# Interface substitutions in an antibody Fv against a DUF4936 protein

The target is a DUF4936 domain-containing protein from Betaproteobacteria.

Target sequence: MPADDSSLKHYFIYYRIRDGVDVDDAHASVRNMQLALGKMTGVVGRLFVRDHEDTTWMEVYDGVADTGAFEQALREGVGQHGLEGIIQPGSARHMECFVECV

Starting Fv, numbered sequentially along each chain: VH: QVQLQQSGPRLVRPSQTLSLTCAISGDSVSKQYVSWSWIRQSPSRGLEWLGRTYYQDGWQNDYAVSVKSRITVNPDTSRNQFTLQLNSVTPEDTALYYCARYSRKDFNLSYYFDYWGQGTLVTVSS VL: QSALTQPASVSGSPGQSITISCTGTSSDVGSTDYVSWYQQHPDKAPKVLLYEVSKRASGVSSRFSGSKSGNTASLTISGLQAEDQADYHCSSVTSSGTWVFGGGTKLTVL

All structures and outcomes here are computed predictions, and none has been confirmed by experiment.

## CDR-H1 and the light-chain loops

According to the prediction, the VH Y33E/VL T32I variant binds far worse than the starting design. VH Y33 lies against target A92 and H94 and hydrogen-bonds to the M95 backbone, while VL T32 hydrogen-bonds to target Q88 and, through backbone, D19. The variant cannot be placed reliably. Losing either the aromatic ring or the threonine hydroxyl could be responsible.

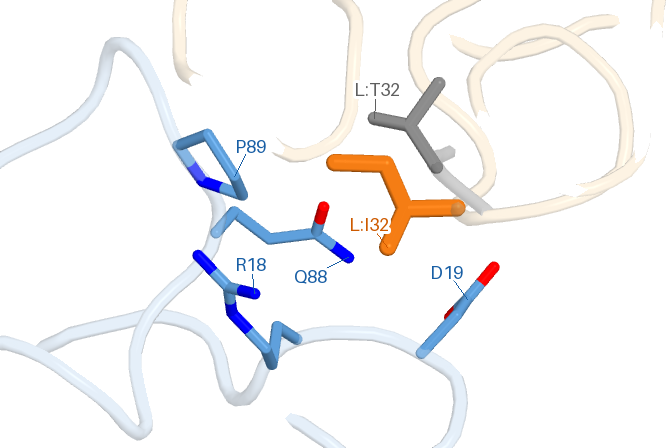
VL T32I laid onto the earlier pose near target D19 and Q88, with the old side chain gray, the new one orange and target residues blue. Here and below, any dashes link polar atoms that lie close in one sampled model; the discussion ignores those that don't recur across predictions.

As far as predicted binding goes, VL G97D is strongly detrimental. This CDR-L3 glycine only grazes target P89, and with aspartate no dependable binding pose emerges. The added bulk or charge may suit this target loop poorly.

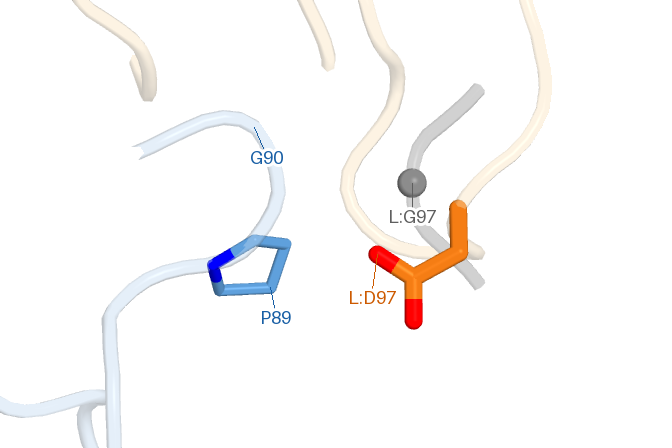
VL G97D beside target P89 and G90.

## CDR-H3 and CDR-L1

From what the model says, VH R104D/N108F likely has little effect on binding, so the starting design stays. Aspartate keeps the arginine's contact with target H94 but loses its hydrogen bond to Y14. The bond from VH 108 to target R16 survives, as a backbone interaction can. Elsewhere, VL D33 gains contacts with target Q88 and VH F107 loses its backbone bond to target R50, so gains and losses may cancel.

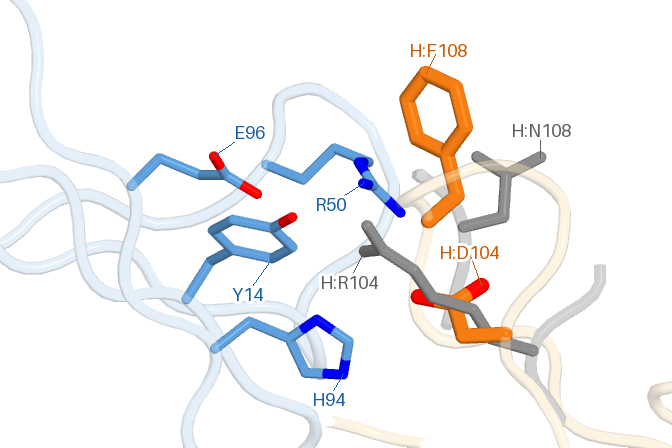
VH R104D/N108F with target Y14, R50 and H94.

Predicted binding after VH R104T/VL Y34T is better than that of the starting design, and both substitutions are carried forward. Each threonine makes less contact than the residue it replaces. VH T104 loses the bond to target Y14 and only brushes H94, while VL T34 gives up packing against target Q88 and S91. The gain may arise elsewhere, since VH Y33 now meets target R93, and VH Q56 and D57 reach the target's helical residues E84 and R75, respectively.

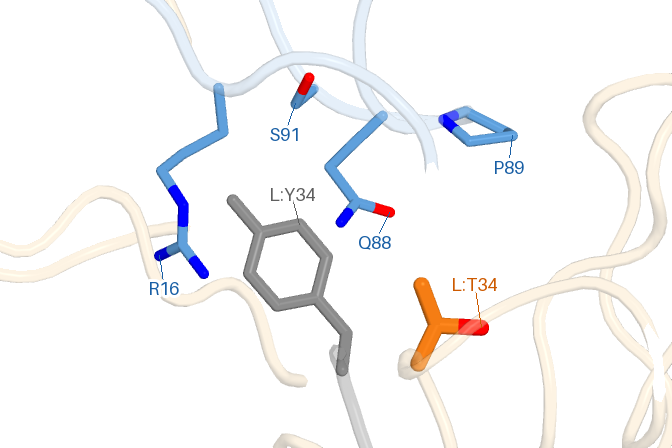
VL Y34T with target Q88, P89 and S91.

Given VH L109E/S110D, the model expects weaker binding than for the best design so far. VH L109 nestles against the target's strand residues Y14, Y15, R16 and H94, whereas VH S110 hardly reaches R16. The variant has no reliable placement. A carboxylate in the leucine's largely aromatic surroundings is probably costly to desolvate, although the aspartate may also contribute.

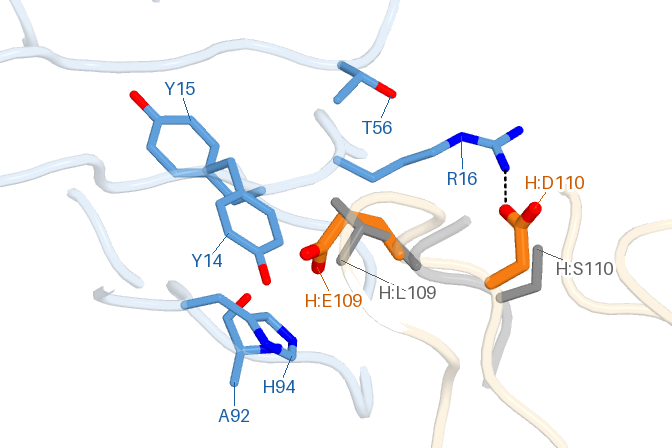
VH L109E/S110D with target Y14, Y15, R16 and H94.

The VL T34Y variant is predicted to bind more avidly than the best design so far, and replaces it. The restored ring again rests on target Q88 and S91, while neighbouring VL T32 regains its bonds to target D19 and Q88, and VL D33 its salt bridge with target R16. Tyrosine thus appears to help seat CDR-L1. The design now differs from the start only by VH R104T, which identifies that substitution as the helpful half of the earlier pair.

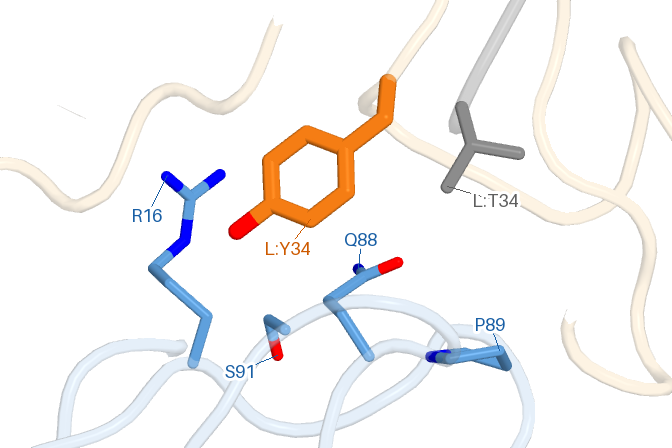
VL T34Y with target R16, Q88 and S91.

According to the prediction, the VH T104I/L109V variant binds far worse than the best design so far. VH T104 has only marginal contact with target H94, whereas VH L109 spans the strands from target Y14 to H94. No trustworthy pose remains. Valine, though hydrophobic, may be too short to fill the leucine's place, but its effect cannot be separated from that of the isoleucine.

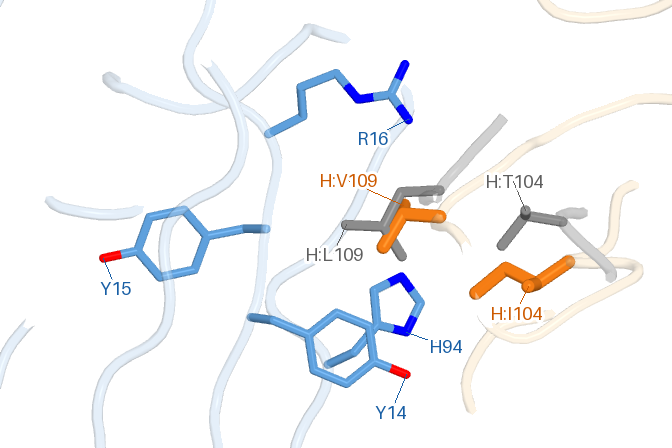
VH T104I/L109V with target Y14, Y15, R16 and H94.

## Around the target's Q88–A92 loop

For predicted binding, VH S103G/VL V93L is strongly detrimental. Neither residue at VH 103 contacts the target consistently, though glycine could loosen CDR-H3. Leucine at VL 93 sits against target P89 as valine does, but CDR-L1 loses its backbone bond to target D19, its salt bridge with R16 and its packing against S91.

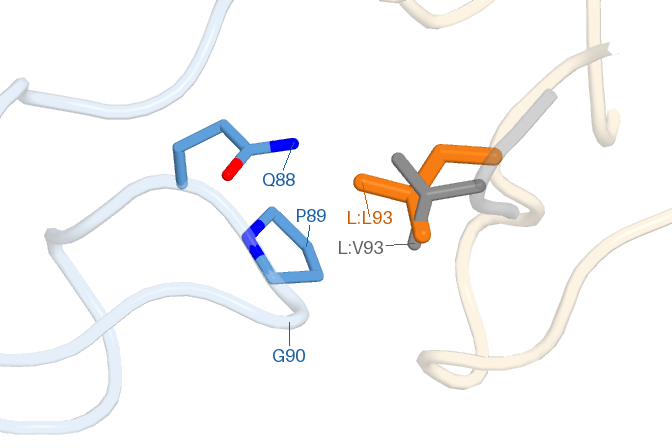
VL V93L with target Q88, P89 and G90.

From what the model says, VL V93L/S95T likely diminishes binding sharply. Both positions keep their contacts, VL 93 with target P89 and VL 95 through a backbone bond to target R18. CDR-L1 again suffers, losing the salt bridge with target R16 and a hydrogen bond to Q88. The shared leucine may wedge the light chain out of position, although it is never tested alone.

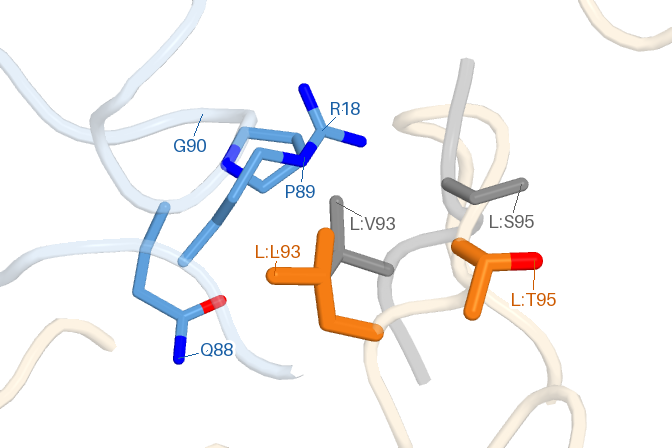
VL V93L/S95T with target R18 and P89.

Modelled binding after VH R52L/VL T32K is far worse than that of the best design so far. VH 52 only skims target G90 with either side chain. Lysine at VL 32 trades the threonine's hydrogen bonds to target D19 and Q88 for packing against D19 and T55. The Fv shifts, gaining heavy-chain bonds to the target backbone at G90 and R93 but losing the bond to E84 and the salt bridge between VL D33 and target R16. Either substitution could drive this movement.

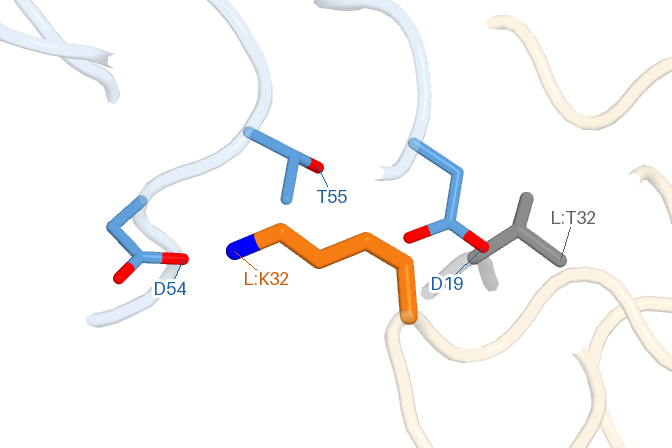
VL T32K near target D19 and T55, with the old binder laid onto the new pose.

Given VH F107Y/VL G97N, the model expects improved binding, and this variant becomes the best design so far. VH Y107 keeps the phenylalanine's packing against target Y14 and backbone bond to R50, but no longer lies against R50. VL N97 turns a glancing contact into a hydrogen bond to the backbone of target G90. VL D33 gains backbone bonds to target D19 and Q88, and framework residue VL K68 forms a salt bridge with target D19, while bonds to target A92 and R18 disappear. The asparagine's new bond plausibly contributes, but neither substitution is isolated.

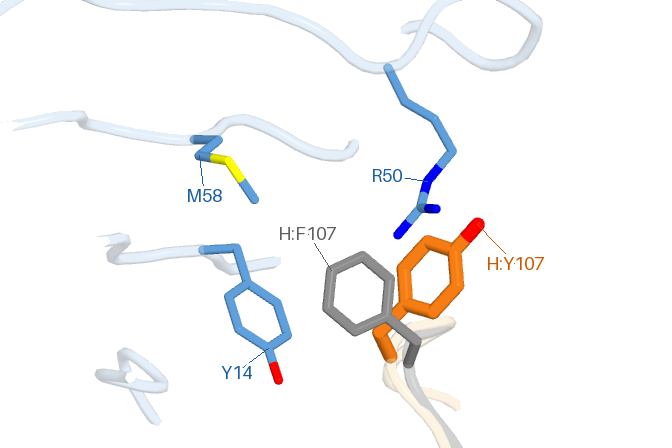
VH F107Y with target Y14, R50 and M58.

The VH Y111L variant is expected to bind much less avidly than the best design so far. Leucine preserves the contact with target S91 but cannot supply the tyrosine's hydrogen bond to H94, and VL D33 loses its backbone bond to target D19. Hydrophobic contact alone seems insufficient at this CDR-H3 position.

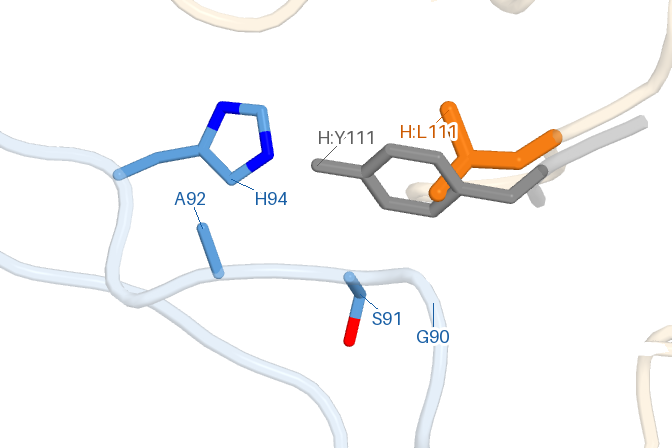
VH Y111L with target S91 and H94.

According to the prediction, the VL N97E variant binds far worse than the best design so far. The amide bonded to target G90 gives way to a longer carboxylate that cannot donate a hydrogen bond, and the pose becomes uncertain. Aspartate, which is close to asparagine in size, also fares badly here, so charge is a likelier cause than length.

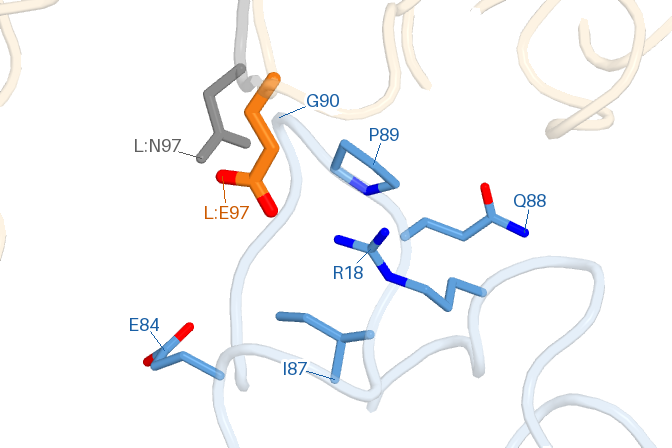
VL N97E laid onto the earlier pose near target E84, P89 and G90.

## Charged contacts of CDR-L1 and CDR-H2

As far as computed binding goes, VL D33Y/W99Q is strongly detrimental. VL D33 forms a salt bridge with target R16 and hydrogen bonds with D19 and Q88, while VL W99 covers target G90. The variant cannot be positioned with confidence. It removes both a charge pair and a flat ring suited to lying over glycine, and either loss could explain the result.

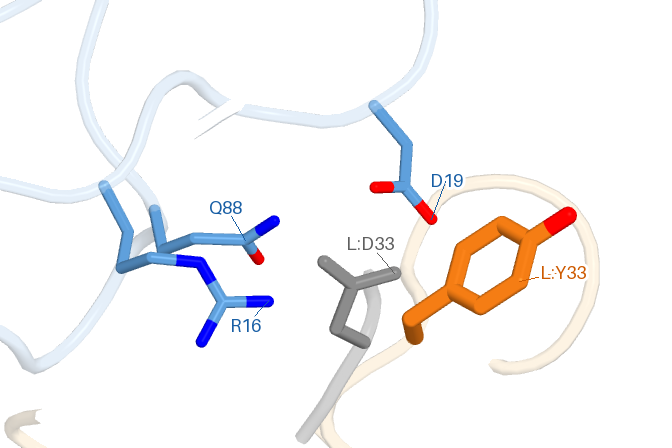
VL D33Y laid onto the earlier pose near target R16, D19 and Q88.

From what the model says, VH D57E/VL S31L likely diminishes binding. Glutamate retains the aspartate's packing and salt bridge with target R75. Leucine meets target P89, whereas serine only grazes D19. VL D33 loses its backbone bond to target D19, but otherwise the contacts offer little explanation for the decline.

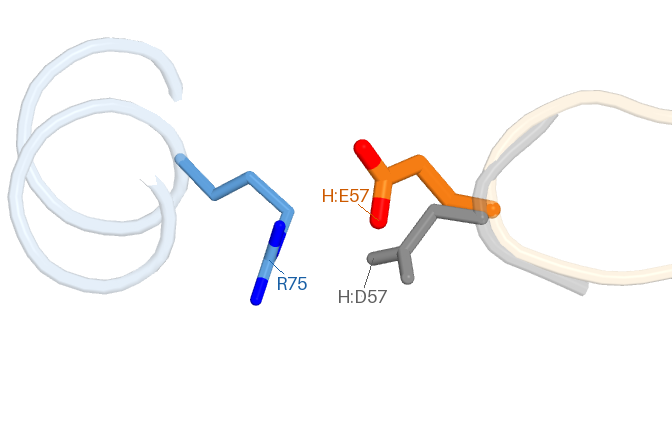
VH D57E with target R75.

## What the predictions favor

The best design overall carries VH R104T/F107Y and VL G97N. It is predicted to bind far better than the start, with moderate confidence in the modelled interface.

Its sequence is: VH: QVQLQQSGPRLVRPSQTLSLTCAISGDSVSKQYVSWSWIRQSPSRGLEWLGRTYYQDGWQNDYAVSVKSRITVNPDTSRNQFTLQLNSVTPEDTALYYCARYSTKDYNLSYYFDYWGQGTLVTVSS VL: QSALTQPASVSGSPGQSITISCTGTSSDVGSTDYVSWYQQHPDKAPKVLLYEVSKRASGVSSRFSGSKSGNTASLTISGLQAEDQADYHCSSVTSSNTWVFGGGTKLTVL

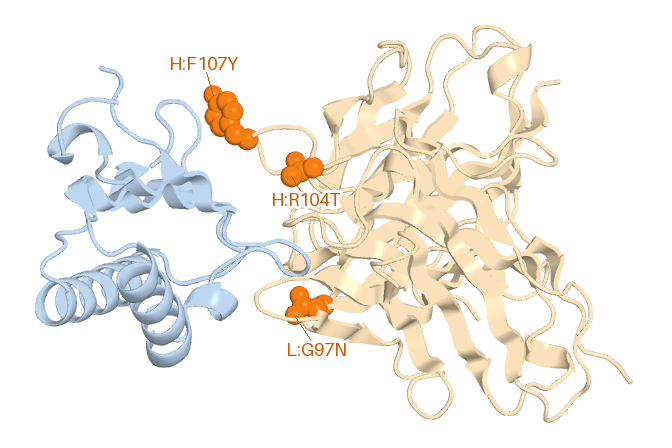
The whole final complex, with the target pale blue, the binder pale orange and side chains that differ from the start as orange spheres.

Along the target's strands, the predictions favor leucine at VH 109, aromatic rings at VH 33 and 107, and a tyrosine at VH 111 that can hydrogen-bond to target H94. Threonine is preferred to arginine at VH 104, despite making less contact. Against the target's Q88–S91 stretch, they favor tyrosine at VL 34, compact valine at VL 93, a neutral amide at VL 97 and tryptophan at VL 99. VL T32 and D33 supply polar contacts with target R16, D19 and Q88, and VH D57 pairs with target R75.

The clearest things to avoid are acidic residues at VL 97, leucine at VH 111 and threonine at VL 34. With less certainty, because the evidence comes from paired substitutions, the predictions also disfavor shortening or charging VH L109, enlarging VL V93, and replacing VH Y33 or VL T32, D33 or W99.